Designing a minibinder for a schistosome fatty acid-binding protein

The binder covers a largely nonpolar patch, formed by a helix and neighbouring loops, on a fatty acid-binding protein from Schistosomatidae.

Target sequence: MSSFLGKWKLSETHNFDAVMSKLGVSWPIRQMGNTVTPTVTFTMDGDTMTMLTESTFKNLSVTFKFGEEFDEKTSDGRNVKSVVTKDSESKITQTQKDAKNTTVIVREIVGDTMKTTVTVDDVTAIRNYKRL

Starting binder, 94 residues: SKEEKKKRLVELARKYGVDEEQIEKFEKSIGRGDKKLFMLVLLLTALKAAAESKEKAERVFEKILEVAEIYDKNGGYDEETEELFFELLDIVDE

Backbone model:
Amino acid sequence: MSSFLGKWKLSETHNFDAVMSKLGVSWPIRQMGNTVTPTVTFTMDGDTMTMLTESTFKNLSVTFKFGEEFDEKTSDGRNVKSVVTKDSESKITQTQKDAKNTTVIVREIVGDTMKTTVTVDDVTAIRNYKRL
Amino acid sequence: SKEEKKKRLVELARKYGVDEEQIEKFEKSIGRGDKKLFMLVLLLTALKAAAESKEKAERVFEKILEVAEIYDKNGGYDEETEELFFELLDIVDE
């Protein structure tokens, strides 16, 4: 997992409005989501990973062990059951479930890029980060 | 007046570095009242202004959340949400 560790800055985004719309995010909040360029910081303490997301408007932190379900409140306010699975040393998959939706977030490290996809039903967004 | 405030928004959008193509589209639309362009340019301007001040960011964020709540409750842009957008503009213009 060492390839994930460190700080990452959003550098490229495609189709994120469509995913947010699918999740029921209101139009004004979607404009905020389409405009903000957050940073993500991964740290690890033993077998526990922390993902810190920072932006001008909101900071969020989740702490988890791979394969173990945890409760998460998403940035758009959903209360979900999340699990993060380790696909490889450079690829993880997060699944967020509530009564209405399943959101699948795939993060893969390729060089200095963290390639991120967010999928809800048949709608997929790309949100790629560059290492700082 | 509302038109005067929208012209002020054009100035603020340029000050804070909103994309000029979007500003020009909005400026040309002021007379016909394009609601979506007004909302978009104002939100972009507010977010850029918020990046310059922690105090302004807090006030901008709180107002955007209020706008979103009323926008959803009322089914979109109406007179009540319009008033909230002009309040957001006032915060940006401080």

The target's helix presents Trp27, Pro28, Ile29, Gln31, Met32 and Thr35, and its loops add Ser26, Val36, Thr56 and Phe57. The binder faces them with helices 3 and 4. All structures and binding effects here are computed, not measured. Every substitution is in the binder and is made on the best design so far, which changes only where stated.

1. Problem: Leu40 grazes target Trp27 and Gln31, while Tyr71 rests against Trp27 and Pro28. Does Leu40Ala + Tyr71Ile hold the target more tightly? Solution: Seemingly not; its predicted grip loosens greatly. No reliable pose emerges. Both side chains shrink, which may uncover Trp27.

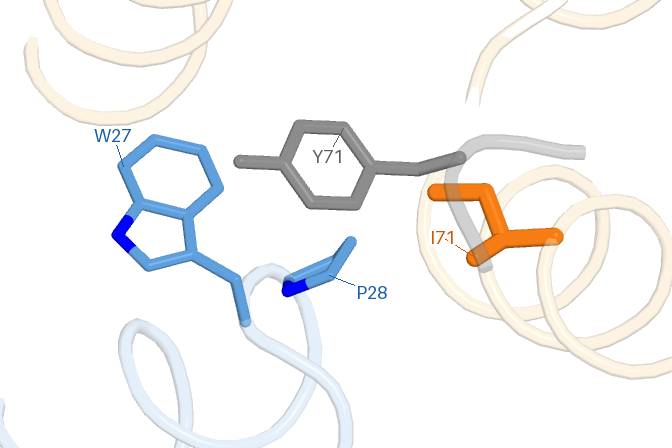
Tyr71Ile beside target Trp27 and Pro28, with the old side chain gray, the new one orange and target residues blue. Each close-up shows one of several predicted models, with close polar atoms joined by dashes; the discussion ignores those that don't recur across predictions.

2. Problem: Leu43 and Tyr71 both contact target Trp27 and Pro28, and Leu43 also meets Gln31. Is Leu43Lys + Tyr71Gln an improvement? Solution: No, it is predicted to be a large step backward. The binder's placement becomes uncertain, perhaps because polar side chains suit these rings poorly.

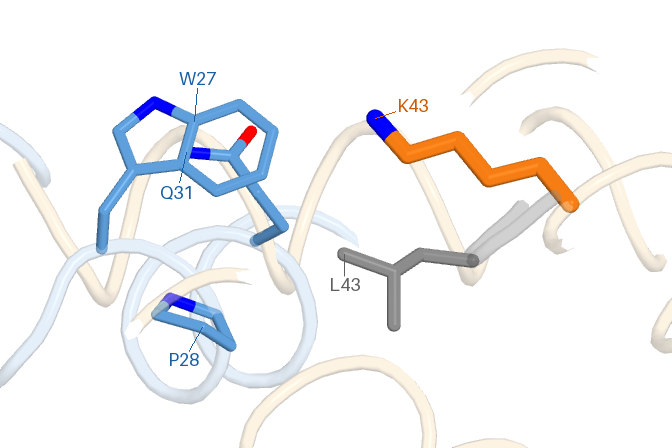
Leu43Lys, overlaid on the earlier pose, near target Trp27, Pro28 and Gln31.

3. Problem: Leu43 sits against target Trp27, Pro28 and Gln31, and Leu65 just brushes Ile29. Does Leu43Tyr + Leu65Ser compromise recognition? Solution: Yes, severely in the prediction, which yields no dependable complex. Tyrosine may crowd the interface, or serine may weaken the binder's own packing.

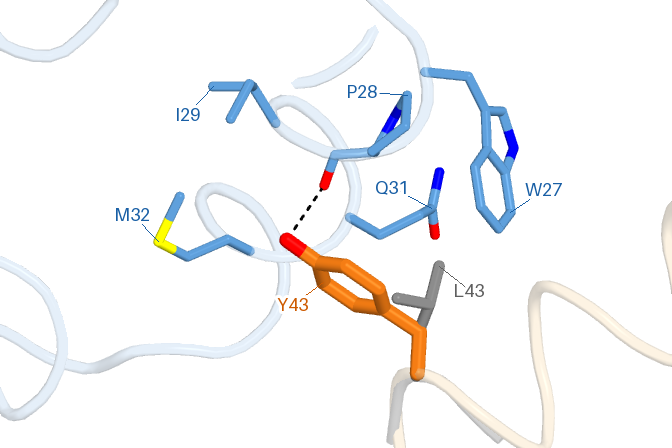
Leu43Tyr among target Trp27, Pro28, Ile29, Gln31 and Met32.

4. Problem: Leu43 meets target Trp27, Pro28 and Gln31, while Leu47 touches Met32, Thr35 and Phe57. Does Leu43Lys + Leu47Phe hold on more tightly? Solution: Seemingly not; the modelled grip is far looser. With no trustworthy pose, added charge and added bulk are both possible causes.

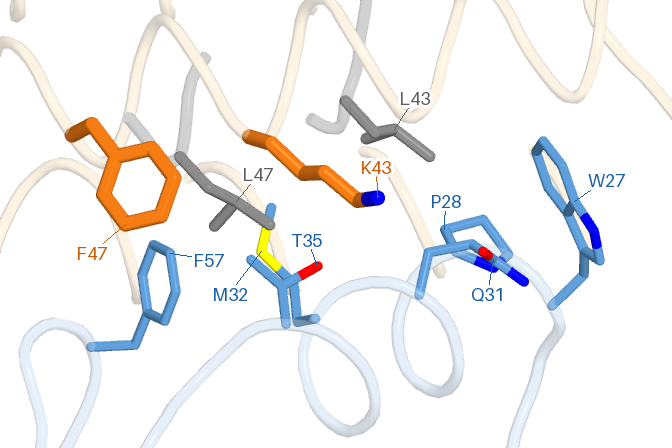
Leu43Lys + Leu47Phe with target Trp27, Pro28, Gln31, Met32, Thr35 and Phe57.

5. Problem: Is Leu43Lys alone, replacing the leucine against target Trp27, Pro28 and Gln31, an improvement? Solution: No, predicted binding falls sharply. This substitution suffices to leave the pose unresolved, probably because it buries a charge against nonpolar rings.

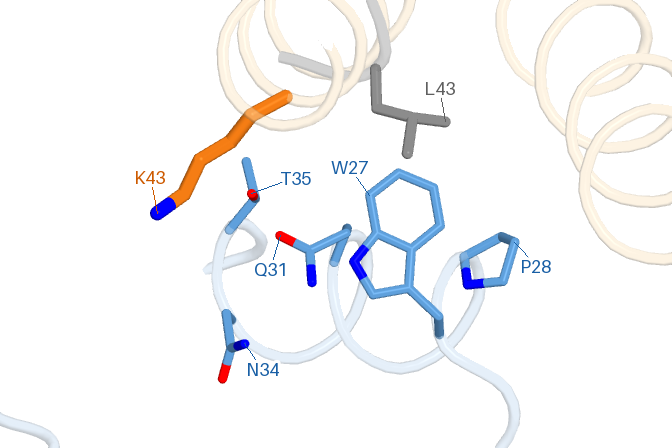
Leu43Lys near target Trp27, Pro28, Gln31, Asn34 and Thr35.

6. Problem: Leu65, on helix 4, scarcely reaches target Ile29. Does Leu65Met compromise recognition? Solution: No, predicted recognition improves, and this becomes the best design so far. Met65 settles against Ile29, and binder Val60 gains contact with target Phe57. Methionine's longer, flexible side chain plausibly bridges a gap.

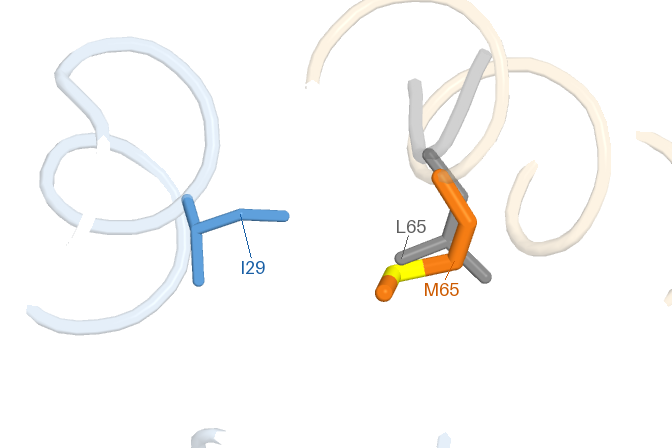
Leu65Met beside target Ile29.

7. Problem: Phe61 lies against target Met32 and Phe57. Does Phe61Leu tighten the hold? Solution: Seemingly not; the computed grip loosens. Leu61 keeps Phe57 but loses Met32, and binder Met65 parts from target Ile29. In these surroundings, the smaller side chain apparently leaves space unfilled.

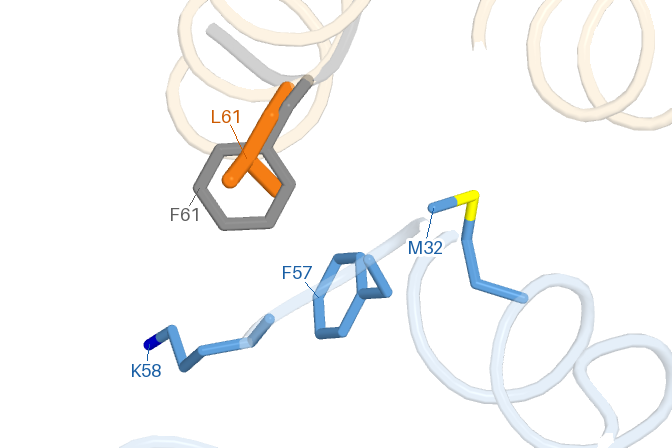
Phe61Leu with target Met32, Phe57 and Lys58.

8. Problem: Leu40 skims target Trp27 and Gln31, and Leu44 rests on Thr35. Is Leu40Ile + Leu44Asp an improvement? Solution: No, it is a predicted step backward. Ile40 engages Trp27 and binder Phe61 reaches target Lys58, but Asp44 hardly meets Thr35. Losing nonpolar cover there may outweigh the gains.

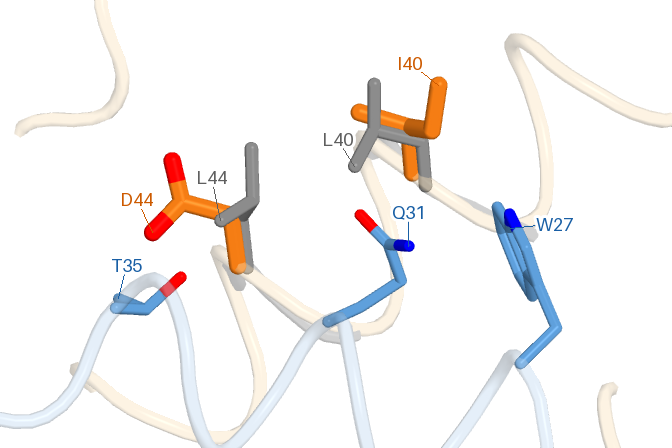
Leu40Ile + Leu44Asp near target Trp27, Gln31 and Thr35.

9. Problem: Gln22, on helix 2, has no lasting target contact, whereas Leu44 touches target Thr35. Does Gln22Leu + Leu44Asp compromise recognition? Solution: Yes, modelled recognition suffers. Leu22 stays unengaged and Asp44 only grazes Thr35, although binder Leu40 closes on target Trp27 and Gln31. Aspartate is the common suspect in this design and the previous one, but neither isolates it.

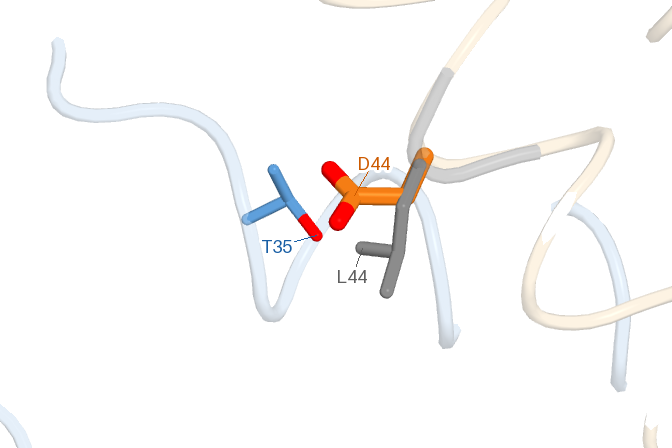
Leu44Asp beside target Thr35.

10. Problem: Leu47 contacts target Met32, Thr35 and Phe57, and Asp72 adjoins Ser26. Does Leu47Val + Asp72Leu grip more tightly? Solution: Seemingly not; its predicted grip is much weaker. There is no credible pose, so contacts cannot show which substitution is responsible.

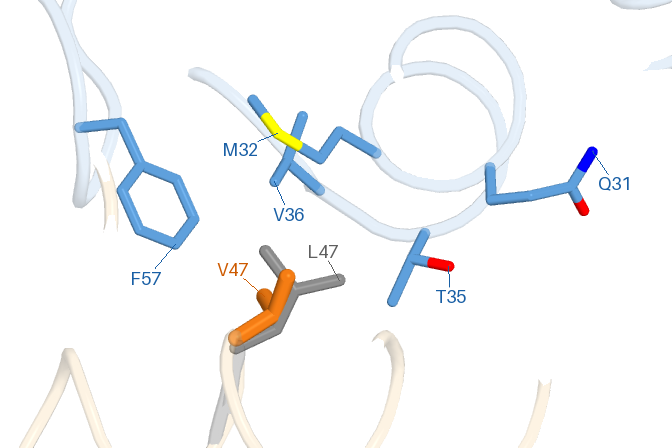
Leu47Val, overlaid on the earlier pose, near target Gln31, Met32, Thr35, Val36 and Phe57.

11. Problem: Leu44 touches target Thr35, and Tyr71 covers Trp27 and Pro28. Is Leu44Ala + Tyr71Arg an improvement? Solution: No, it is a large computed setback. The binder finds no clear position. As in designs 1 and 2, losing the tyrosine ring may matter, though another substitution accompanies it each time.

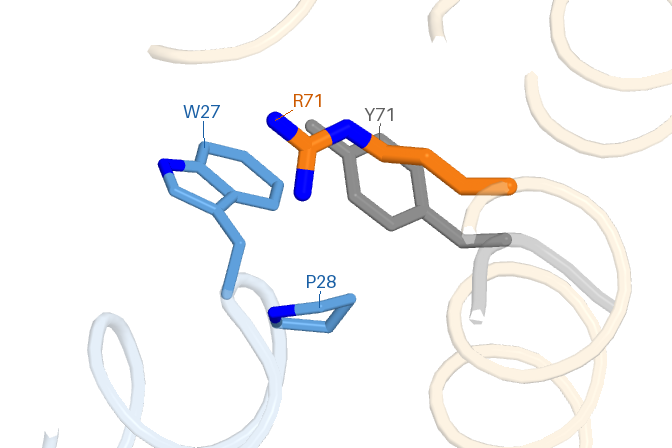
Tyr71Arg beside target Trp27 and Pro28.

12. Problem: Ala50 abuts target Phe57, and Met65 meets Ile29. Does Ala50Leu + Met65Leu compromise recognition? Solution: Yes, predicted recognition deteriorates badly, with no reliable arrangement. The starting binder docks with Leu65, so crowding at position 50 seems the likelier cause.

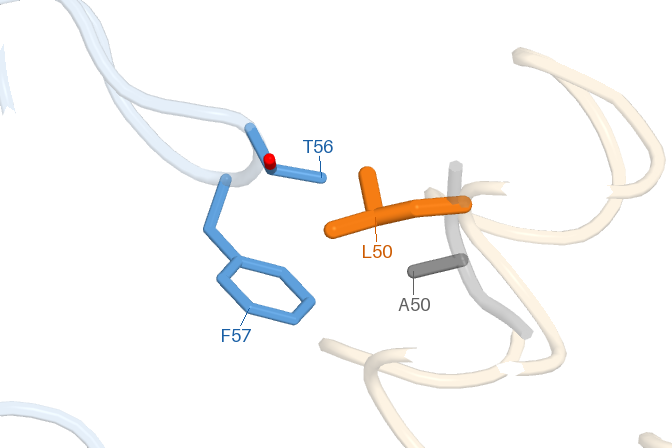
Ala50Leu, overlaid on the earlier pose, beside target Thr56 and Phe57.

13. Problem: Ala50 and Val60 both touch target Phe57. Does Ala50Gln + Val60Ala hold on more tightly? Solution: Seemingly not; the modelled hold weakens greatly. The pose is uncertain. Glutamine may be too large beside Phe57, while alanine may withdraw support from that ring.

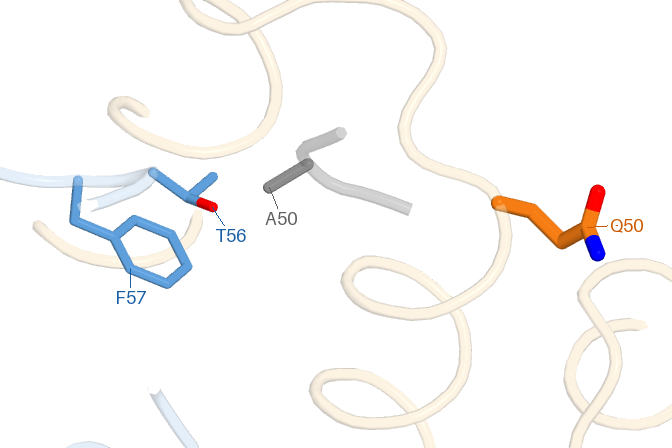
Ala50Gln, overlaid on the earlier pose, beside target Thr56 and Phe57.

14. Problem: Leu40 lightly touches target Trp27 and Gln31, and Leu47 nestles among Met32, Thr35 and Phe57. Is Leu40Tyr + Leu47Lys an improvement? Solution: No, predicted binding declines. Tyr40 remains marginal. Lys47 keeps leucine's partners and hydrogen-bonds to Thr35, including its backbone. Binder Asp72 and the Ala68 backbone hydrogen-bond to target Ser26. However, binder Leu44 loses Thr35, and Phe61 trades target Met32 for Lys58. The new bonds may not repay lost packing and a partly buried charge.

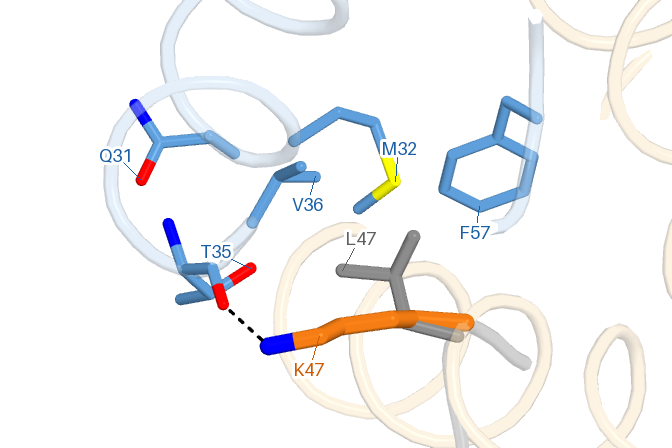
Leu47Lys among target Gln31, Met32, Thr35, Val36 and Phe57.

15. Problem: Leu47 and Phe61 share target Met32 and Phe57, and Leu47 also meets Thr35. Does Leu47Thr + Phe61Leu compromise recognition? Solution: No, predicted recognition improves greatly, making this the best design so far. Both positions keep their partners. Binder Leu40 gains target Trp27 and Gln31, and binder Lys48 replaces Leu44 against Thr35. Binder Met65 and Asp72 lose target Ile29 and Ser26, respectively. Since Phe61Leu alone does worse, threonine makes the difference in this pairing. Perhaps two smaller side chains together let the helices seat better.

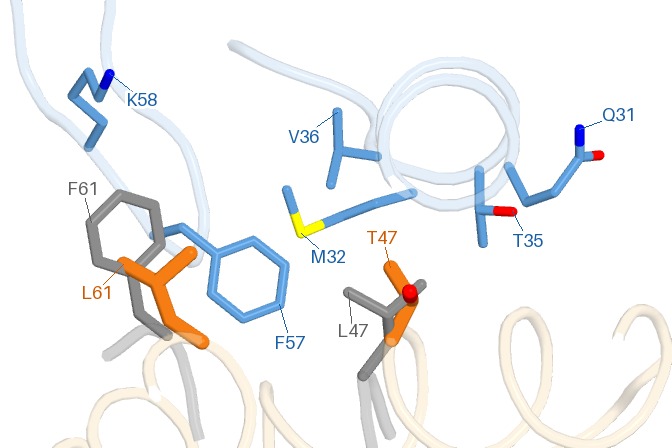
Leu47Thr + Phe61Leu with target Gln31, Met32, Thr35, Val36, Phe57 and Lys58.

16. Problem: Leu40 now lies against target Trp27 and Gln31. Does Leu40Ile tighten the hold? Solution: Seemingly not; the predicted grip stays similar, and leucine is kept. Ile40 retains Trp27 but not Gln31, and binder Lys36 loses Trp27. Those lost contacts may contribute little.

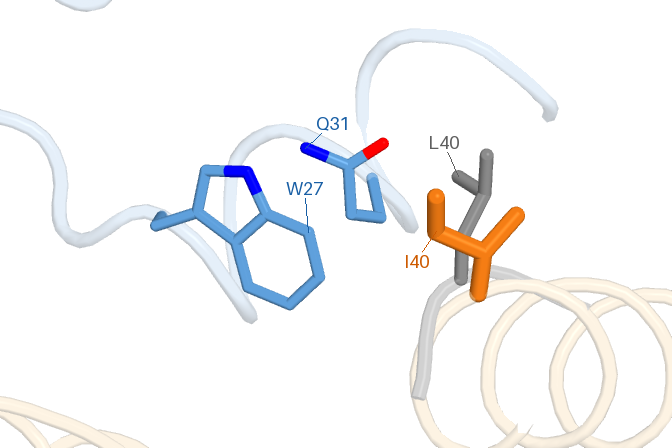
Leu40Ile beside target Trp27 and Gln31.

17. Problem: Leu40 contacts target Trp27 and Gln31, and Ala50 adjoins Phe57. Is Leu40Phe + Ala50Gln an improvement? Solution: No, it is a major step backward in the computation, which gives no convincing pose. Crowding at position 50 is again plausible, though phenylalanine may contribute.

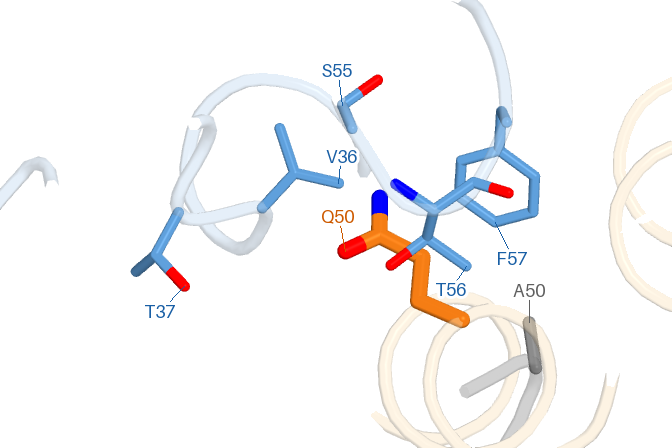
Ala50Gln, overlaid on the earlier pose, near target Val36, Thr37, Ser55, Thr56 and Phe57.

18. Problem: Binder Arg32, on helix 2, makes no consistent target contact, and Val67 touches target Pro28. Does Arg32Lys + Val67Ile compromise recognition? Solution: Yes, predicted recognition drops steeply. No dependable pose is available to explain why such conservative substitutions cost so much. Isoleucine might crowd Pro28, or arginine might support the binder's fold.

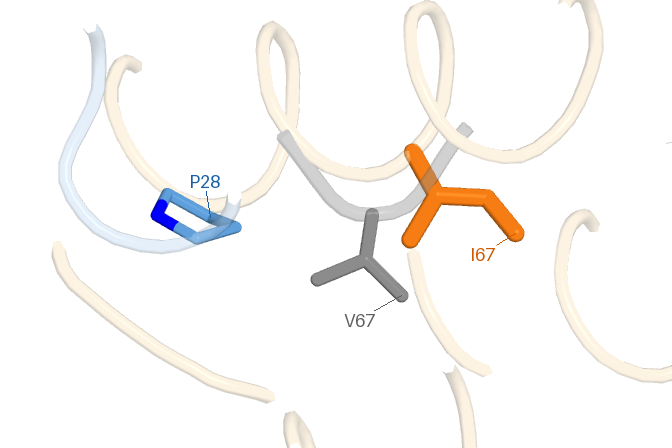
Val67Ile beside target Pro28.

The best design overall is design 15, carrying Leu47Thr + Phe61Leu + Leu65Met. It is predicted to bind far better than the start, with a confidently modelled interface.

Final binder: SKEEKKKRLVELARKYGVDEEQIEKFEKSIGRGDKKLFMLVLLLTATKAAAESKEKAERVLEKIMEVAEIYDKNGGYDEETEELFFELLDIVDE

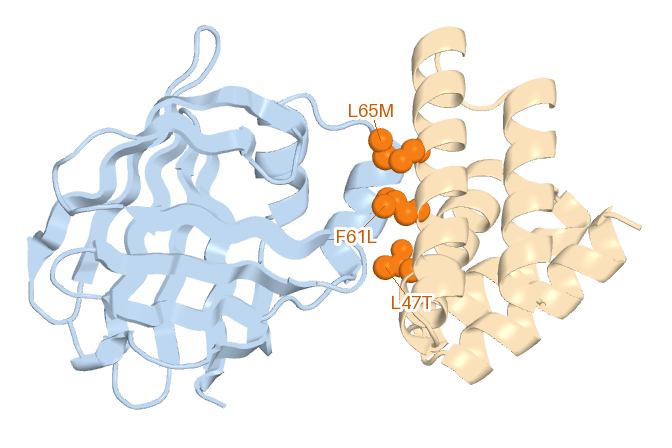
The final complex, with the target pale blue, the binder pale orange and side chains that differ from the start as orange spheres.

The predictions favor close, mostly nonpolar packing on two parts of this target. Around target Trp27 and Pro28, they favor binder Leu43, Tyr71 and either leucine or isoleucine at position 40, supported by Met39, Val67 and Ala68. Around target Met32, Thr35 and Phe57, they favor compact binder Thr47 paired with Leu61, alongside Lys48, small Ala50, Val60 and Ile64. Binder Met65 helps when introduced, although its contact with target Ile29 does not persist.

The clearest thing to avoid is lysine at binder position 43. Enlarging Ala50, replacing Tyr71 and placing aspartate at position 44 also look unfavorable, though that evidence comes only from paired substitutions. Extra hydrogen bonds do not ensure better predicted binding, and positions that share target partners, such as 47 and 61, are best judged together.